A phenylalanine on a helix near the start of the target chain sat at the heart of this binding site, with side chains from two binder helices gathered around its ring. The target was an HTH arsR-type domain-containing protein from an Omnitrophica bacterium, and its partner was a 66-residue minibinder.

The target sequence: MKKEVVHLFKALSNPKRLEIIELLLRKKELPLEKISQKIRLSYKSTSKHLLLLESRGIVIRKQKSLRAFYGINEDRKICLVNILEKAKKI

The starting binder: DESLEFLIRIAKYAIVAFNLGDDPGKELVIAFMEEFFAENPELDRSPEGRRAKRIFEALVREWRNR

Structure prediction before any mutation:
């Protein structure tokens, strides 16, 4: 839990990673192509951010046929939402 | 400026993360934010940036004096 909070905070401390996290909290799952389009980054740059988020357990990658889909790890969702929502009140 | 708005959001996330973290987690947030403030002095030119920074620093001060 203690390292988990710091990892979540550090992940939120990049503007494109924040965009990805907010997008995936609104959408259930998205393929790389849709994420890349929404945040306006190349496939390569988007993939690097998703890899980091996956390595920290924030995002889950699922292979569905020929495409990979990404979503928020449900085990992290409550803490992420808590940080984002409480910060709005400050 | 979108950059400044983002920096302010980081400071607000730090306030929340500090309150949620245990003592080792708080120390890690402090270390990150000391470097962050030094690297981003433009926060001081914004009223919202100054406010978030002051709130965080007050939390740290109170925690250290407990």
């Amino acid at each position: 839990m203690k390292k988990e909070v710091v990892h979540l905070f550090k992940a939120l401390s990049n503007p494109k990673r924040l965009e990805i996290i907010e997008l995936l909290l609104r959408k259930k799952e998205l393929p790389l192509e849709k994420i890349s389009q929404k945040i306006r980054l190349s496939y390569k740059s988007t993939s690097k951010h998703l890899l980091l988020l996956e390595s920290r357990g924030i995002v889950i990658r699922k292979q569905k046929s020929l495409r990979a889909f990404y979503g928020i790890n449900e085990d992290r969702k409550i803490c992420l939402v808590n940080i984002l929502e409480k910060a709005k009140k400050i | 400026d979108e950059s400044l708005e983002f920096l302010i959001r980081i400071a607000k996330y730090a306030i929340v993360a500090f309150n949620l973290g245990d003592d080792p987690g708080k120390e890690l947030v402090i270390a990150f934010m000391e470097e962050f403030f030094a690297e981003n002095p433009e926060l001081d030119r914004s009223p919202e940036g100054r406010r978030a920074k002051r709130i965080f620093e007050a939390l740290v001060r109170e925690w250290r004096n407990r």

All structures and binding effects here were computed, and only experiments could confirm them.

The binder's first helix made most of the starting contacts, reaching target Pro15, Leu18 and Glu22, crossing Phe9, and meeting the stretch from Ile83 to Ile90. Its second helix also leaned on target Phe9. In each round, a script made a pair of swaps in the baseline, the best binder so far, so each outcome belonged to the pair.

Round 1 made Phe6Tyr and Arg51Tyr, and predicted binding came out weaker than for the baseline. In the first helix, Tyr6 kept target Pro15 and Leu18 but traded Ser13 and Asn14 for Glu19. In the fourth helix, Arg51 had donated a hydrogen bond to the backbone of target Ile90, whereas Tyr51 only rested against that residue. Losing the bond may have contributed, and both swaps were dropped.

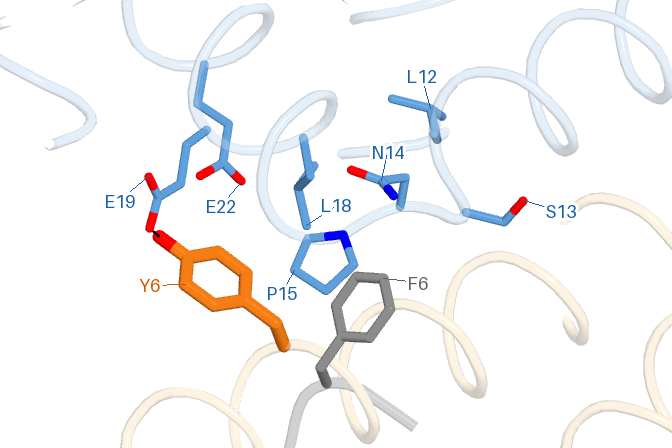
Phe6Tyr near target Ser13, Asn14, Pro15, Leu18 and Glu19, with the old side chain gray, the new one orange and target residues blue. These views use one predicted model apiece and draw its polar contacts as dashes; some don't hold up in repeat predictions, and the text doesn't count them.

Round 2 brought Ile10Trp and Val16Met, and computed binding deteriorated sharply. Both sat in the first helix, Ile10 against target Phe9 and Ser13, and Val16 against Ile83, Lys86 and Ala87. The variant could not be placed reliably on the target, perhaps because larger side chains did not fit where compact, branched ones had.

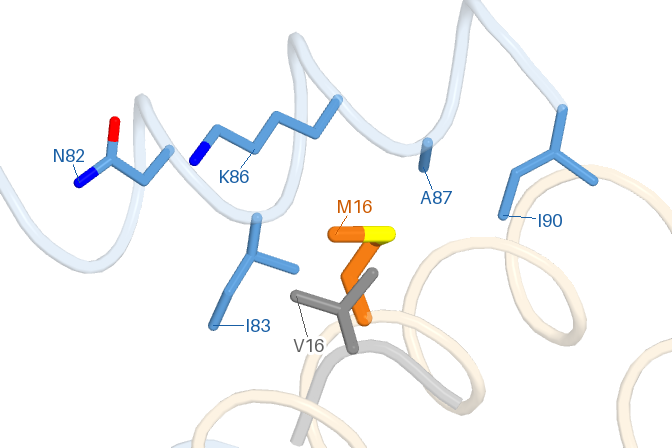
Val16Met beside target Ile83, Lys86 and Ala87.

In round 3, the Asp22Gln and Met33Phe form was predicted to grip the target far less tightly. Asp22, in a binder loop, had touched target Lys2, while Met33 in the second helix lay against Phe9. The swaps removed a negative charge near a lysine and replaced a flexible chain with a rigid ring. Either could have hurt, but no dependable complex emerged to show how.

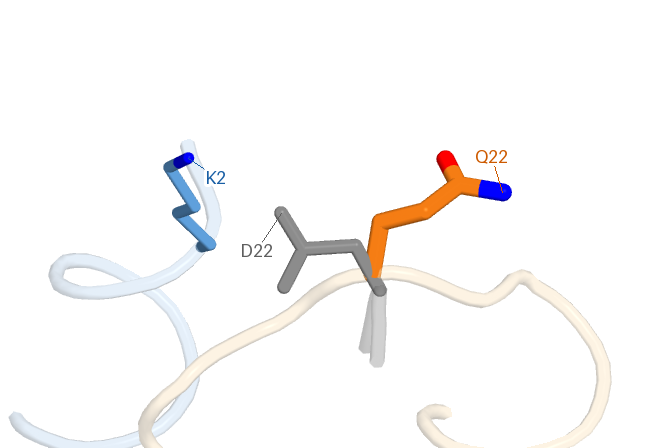
Asp22Gln near target Lys2, with the variant laid onto the earlier design's pose.

In round 4's Ile15Val and Phe32Leu variant, modelled recognition of the target was much poorer. Ile15 in the first helix had met target Ile90, and Phe32 in the second had met Phe9 and Lys10. Both replacements were smaller and may have left gaps, though the variant's position was too uncertain to tell.

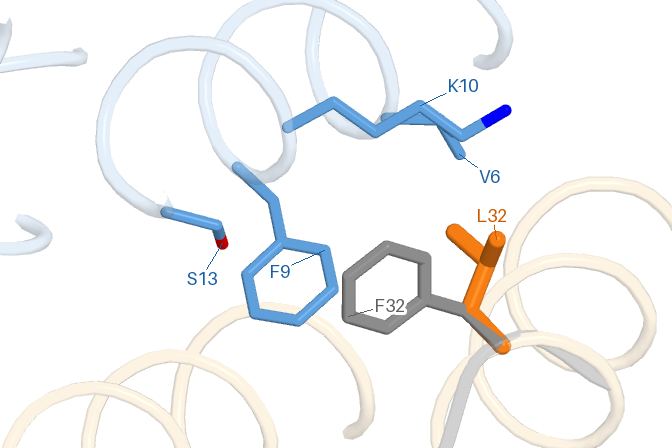
Phe32Leu laid onto the earlier design's pose, near target Val6, Phe9, Lys10 and Ser13.

Round 5's Glu2Leu and Leu20Glu seemed to enhance predicted affinity. Near the start of the first helix, Glu2 had lacked a lasting partner, whereas Leu2 found the nonpolar ring of target Pro15. At the far end, Leu20 had only grazed the target, but Glu20 formed a hydrogen bond with Asn82 and a salt bridge with Lys86. Binder Lys12 also picked up target Ala87. Each new side chain plausibly suited its neighbours better, and the pair entered the baseline.

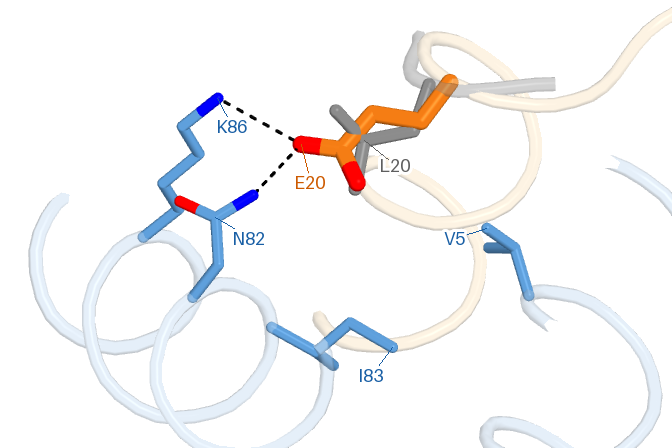
Leu20Glu among target Val5, Asn82, Ile83 and Lys86.

With Ala17Ile and Asp22Tyr in round 6, computed binding came out far weaker than for the new baseline. Ile17 in the first helix kept alanine's contact with target Phe9 and added Ile83. Tyr22 left target Lys2 for Met1 and Val5, and binder Lys12 gained a hydrogen bond to the Ile90 backbone. These added contacts did not explain the loss, although crowding beside Phe9 or the missing loop charge might have.

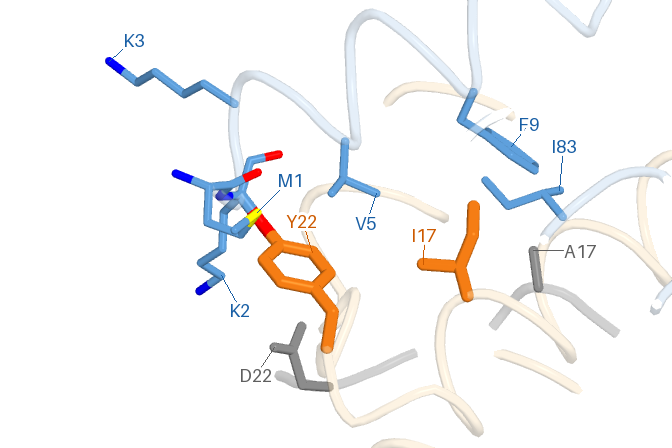
Asp22Tyr and Ala17Ile near target Met1, Lys2, Val5, Phe9 and Ile83, with the old binder laid onto the new pose.

Round 7 introduced Phe6Met and Arg9Tyr, and predicted binding fell well below the baseline. Phe6 had covered target Ser13, Asn14, Pro15 and Leu18, while Arg9, a helical turn along, formed a salt bridge with Glu22. No trustworthy arrangement was found for the variant. Tyrosine could not supply arginine's positive charge, which was one possible cause.

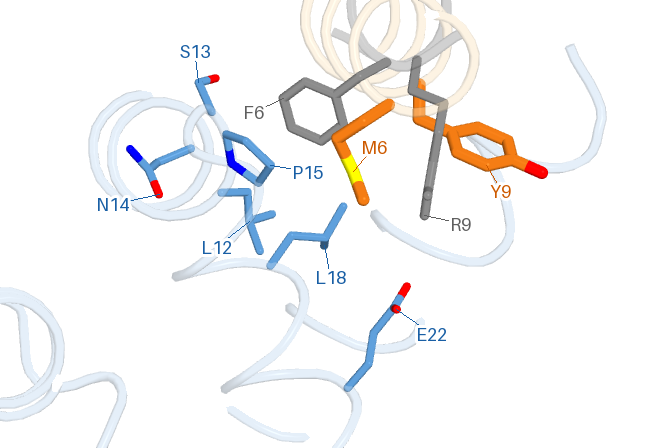
Phe6Met and Arg9Tyr near target Ser13, Asn14, Pro15, Leu18 and Glu22.

The Tyr13Trp and Ala14Pro form in round 8 was expected to hold the target much less tightly. Binder Tyr13 had occupied a hydrophobic pocket lined by target Phe9, Leu12, Ile83, Leu84 and Ala87, with Ala14 next to Phe9. The variant had no clear binding position. Tryptophan may have overfilled the pocket, and proline, which lacks a backbone amide hydrogen, may have disrupted the first helix.

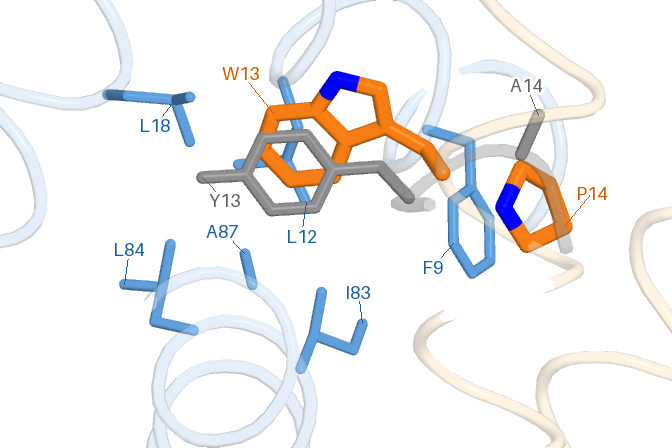
Tyr13Trp and Ala14Pro beside target Phe9, Leu12, Leu18, Ile83, Leu84 and Ala87.

In round 9's Phe6Trp and Arg9Gln variant, predicted recognition was far poorer. Trp6 touched target Leu18 and Ala87, leaving the patch around Pro15, and Gln9 lay against Ile90 with the Glu22 salt bridge gone. Binder Ile10, Glu20 and Asp22 also lost their respective links to target Ser13, Asn82 and Lys2. Such scattered changes suggested that the whole binder had shifted.

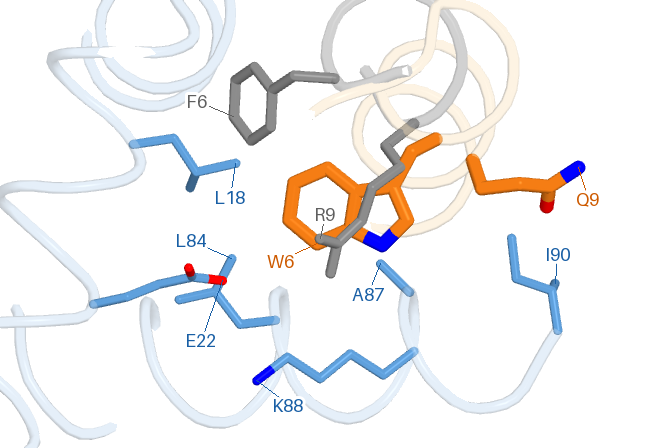
Phe6Trp and Arg9Gln near target Leu18, Glu22, Ala87 and Ile90, with the old binder laid onto the new pose.

Round 10's Lys12Met and Phe32Trp seemed to diminish computed affinity greatly. Lys12 in the first helix had lain along target Ala87 and Ile90, and Phe32 against Phe9. The modelled complex was too doubtful to read new contacts from, leaving both the lost charge and the bulkier ring as suspects.

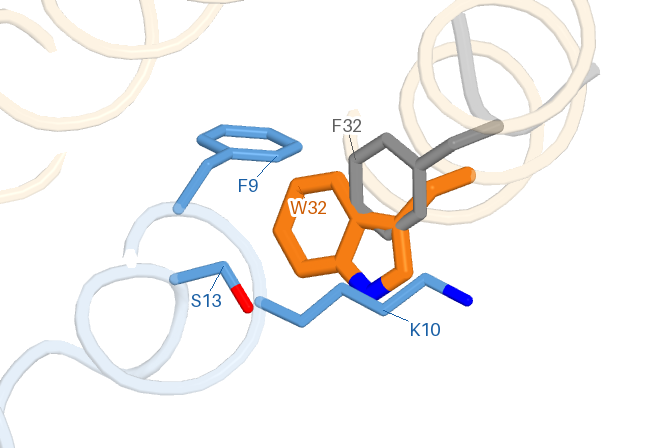
Phe32Trp beside target Phe9, Lys10 and Ser13.

With Tyr13Leu and Phe32His in round 11, predicted binding came out stronger than for the baseline. Leu13 kept all of tyrosine's pocket neighbours and also reached target Leu18, suggesting that a smaller, wholly nonpolar side chain fitted well there. His32 stayed against target Phe9 and added a hydrogen bond to Ser13, so it offered both a flat ring and a polar edge.

Nearby, binder Phe6 traded target Ser13 and Asn14 for Glu19, Ile10 traded Phe9 for Asn14, and Arg9 met Leu18. Both swaps were carried forward.

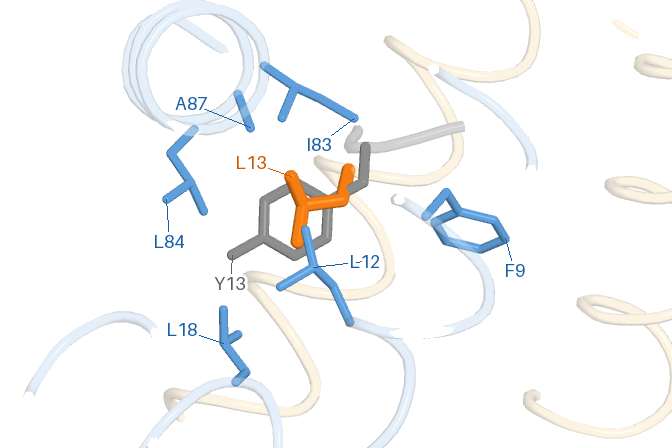
Tyr13Leu among target Phe9, Leu12, Leu18, Ile83, Leu84 and Ala87.

Round 12 tried Leu7Pro and Asp22Glu, and modelled binding deteriorated steeply. Pro7 lost leucine's contact with target Pro15, and Glu22 only brushed Lys2 despite keeping aspartate's charge. Binder His32 gained target Lys10, but Phe6 lost Glu19, Ile10 lost Asn14, and Arg51 lost its hydrogen bond to Ile90. A proline distorting the first helix could have accounted for such wide effects.

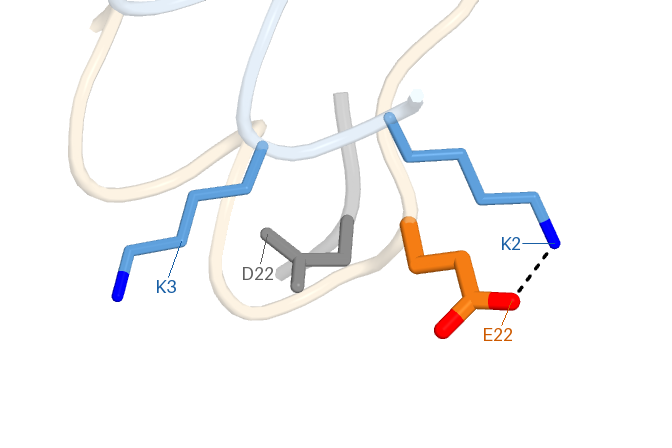
Asp22Glu near target Lys2 and Lys3.

In round 13, the Arg9Lys and Glu20Leu form was predicted to grip the target about as tightly as the baseline. Arg9 by then touched only target Leu18, and Lys9 kept that contact while restoring the salt bridge to Glu22. Leu20 gave up the bridge to target Lys86 and settled against Val5. The gain and loss may have cancelled, and the baseline stood.

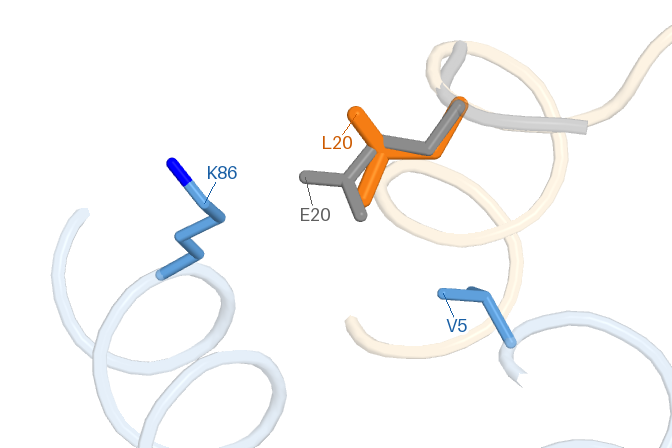
Glu20Leu near target Val5 and Lys86.

In round 14's Lys12Met and Ile15Val variant, computed recognition was poorer. Met12 still met target Ala87 and Ile90, Val15 still met Ile90, and binder Ile55 joined them at Ile90. With the old partners all retained, the contacts offered no explanation.

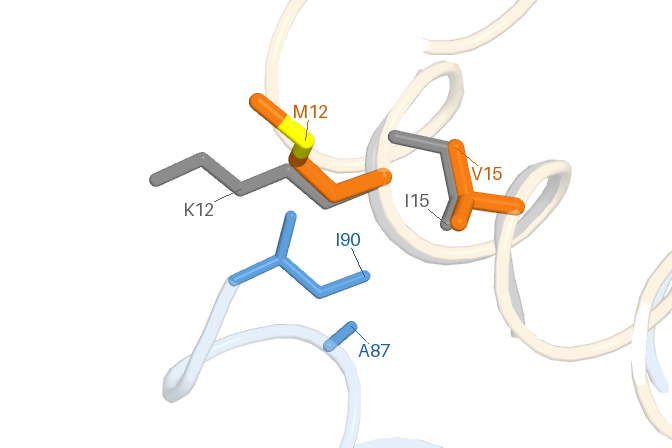
Lys12Met and Ile15Val beside target Ala87 and Ile90.

Round 15's Ala14Thr and Arg51Ile seemed to diminish predicted affinity. Thr14 touched target Phe9 as alanine had, but Ile51 could not make arginine's hydrogen bond to Ile90 and found no regular partner. Binder Phe6 moved from target Glu19 back to Ser13 and Asn14, Ile10 lost Asn14 and Pro15, and His32 gained Lys10. As in round 1, the missing bond was a plausible cost, though threonine's weaker preference for helices could also have mattered.

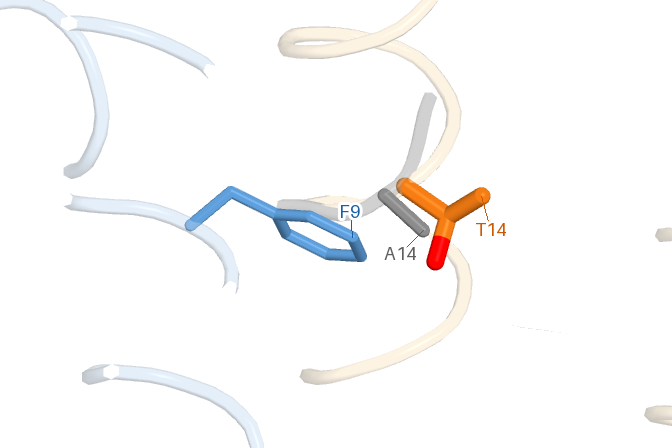
Ala14Thr next to target Phe9.

With Phe6Leu and Arg9Lys in round 16, predicted binding came out stronger than for the baseline. Leu6 held the same target residues as phenylalanine, namely Pro15, Leu18 and Glu19, so an aromatic ring was not needed to reach them. Lys9 again kept Leu18 and bridged to Glu22, this time with binder Glu20 still paired to target Lys86. Having both salt bridges may have made the difference, or leucine may have fitted better. Both swaps were kept.

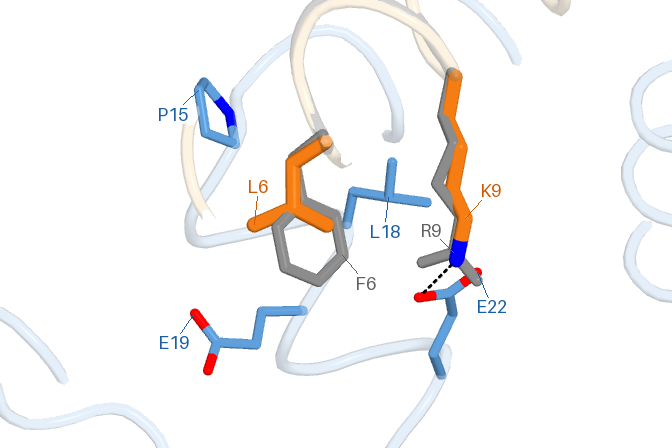
Phe6Leu and Arg9Lys beside target Pro15, Leu18, Glu19 and Glu22.

That design was the best overall, with predicted binding far stronger than at the start. It carried Glu2Leu, Phe6Leu, Arg9Lys, Tyr13Leu, Leu20Glu and Phe32His.

The final binder: DLSLELLIKIAKLAIVAFNEGDDPGKELVIAHMEEFFAENPELDRSPEGRRAKRIFEALVREWRNR

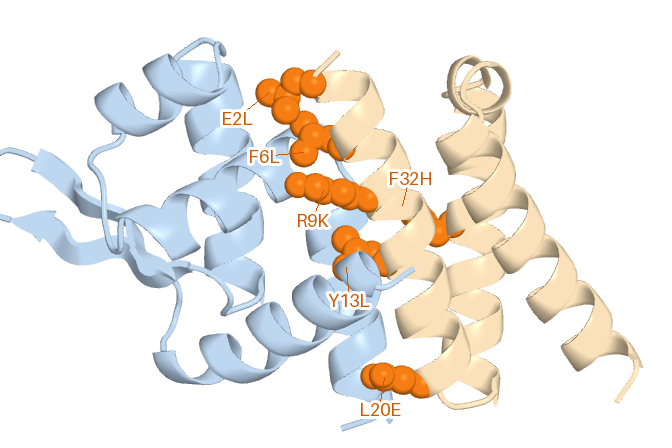
The whole final complex, with the target pale blue, the binder pale orange and side chains that differ from the start as orange spheres.

For this target, the predictions favored an unbroken first helix with a face of modestly sized nonpolar side chains. Binder Leu13 filled the pocket between target Phe9, Leu18 and Ile83, with Leu6 and Ile10 around Pro15, Val16 against Ile83 and Ala87, and Ile15 on Ile90. Target Phe9 was enclosed by the binder's small Ala14 and Ala17 and by Val29, His32 and Met33, with the histidine also bonding to target Ser13.

Around that core, the predictions favored matched polar partners: binder Lys9 for target Glu22, Glu20 for Lys86, Asp22 near Lys2, and Arg51 for the Ile90 backbone. Leu2's contact with target Pro15 and Glu20's bond to Asn82 did not persist in the final complex, making them less certain guides.

The swaps to avoid, each judged only as half of a pair, were prolines in the first helix, tryptophans at binder positions 6, 10, 13 or 32, and added bulk at 14, 16, 17 or 33. Designs that shortened Ile15 or replaced Lys12, Asp22 or Arg51 were also consistently predicted to bind more weakly.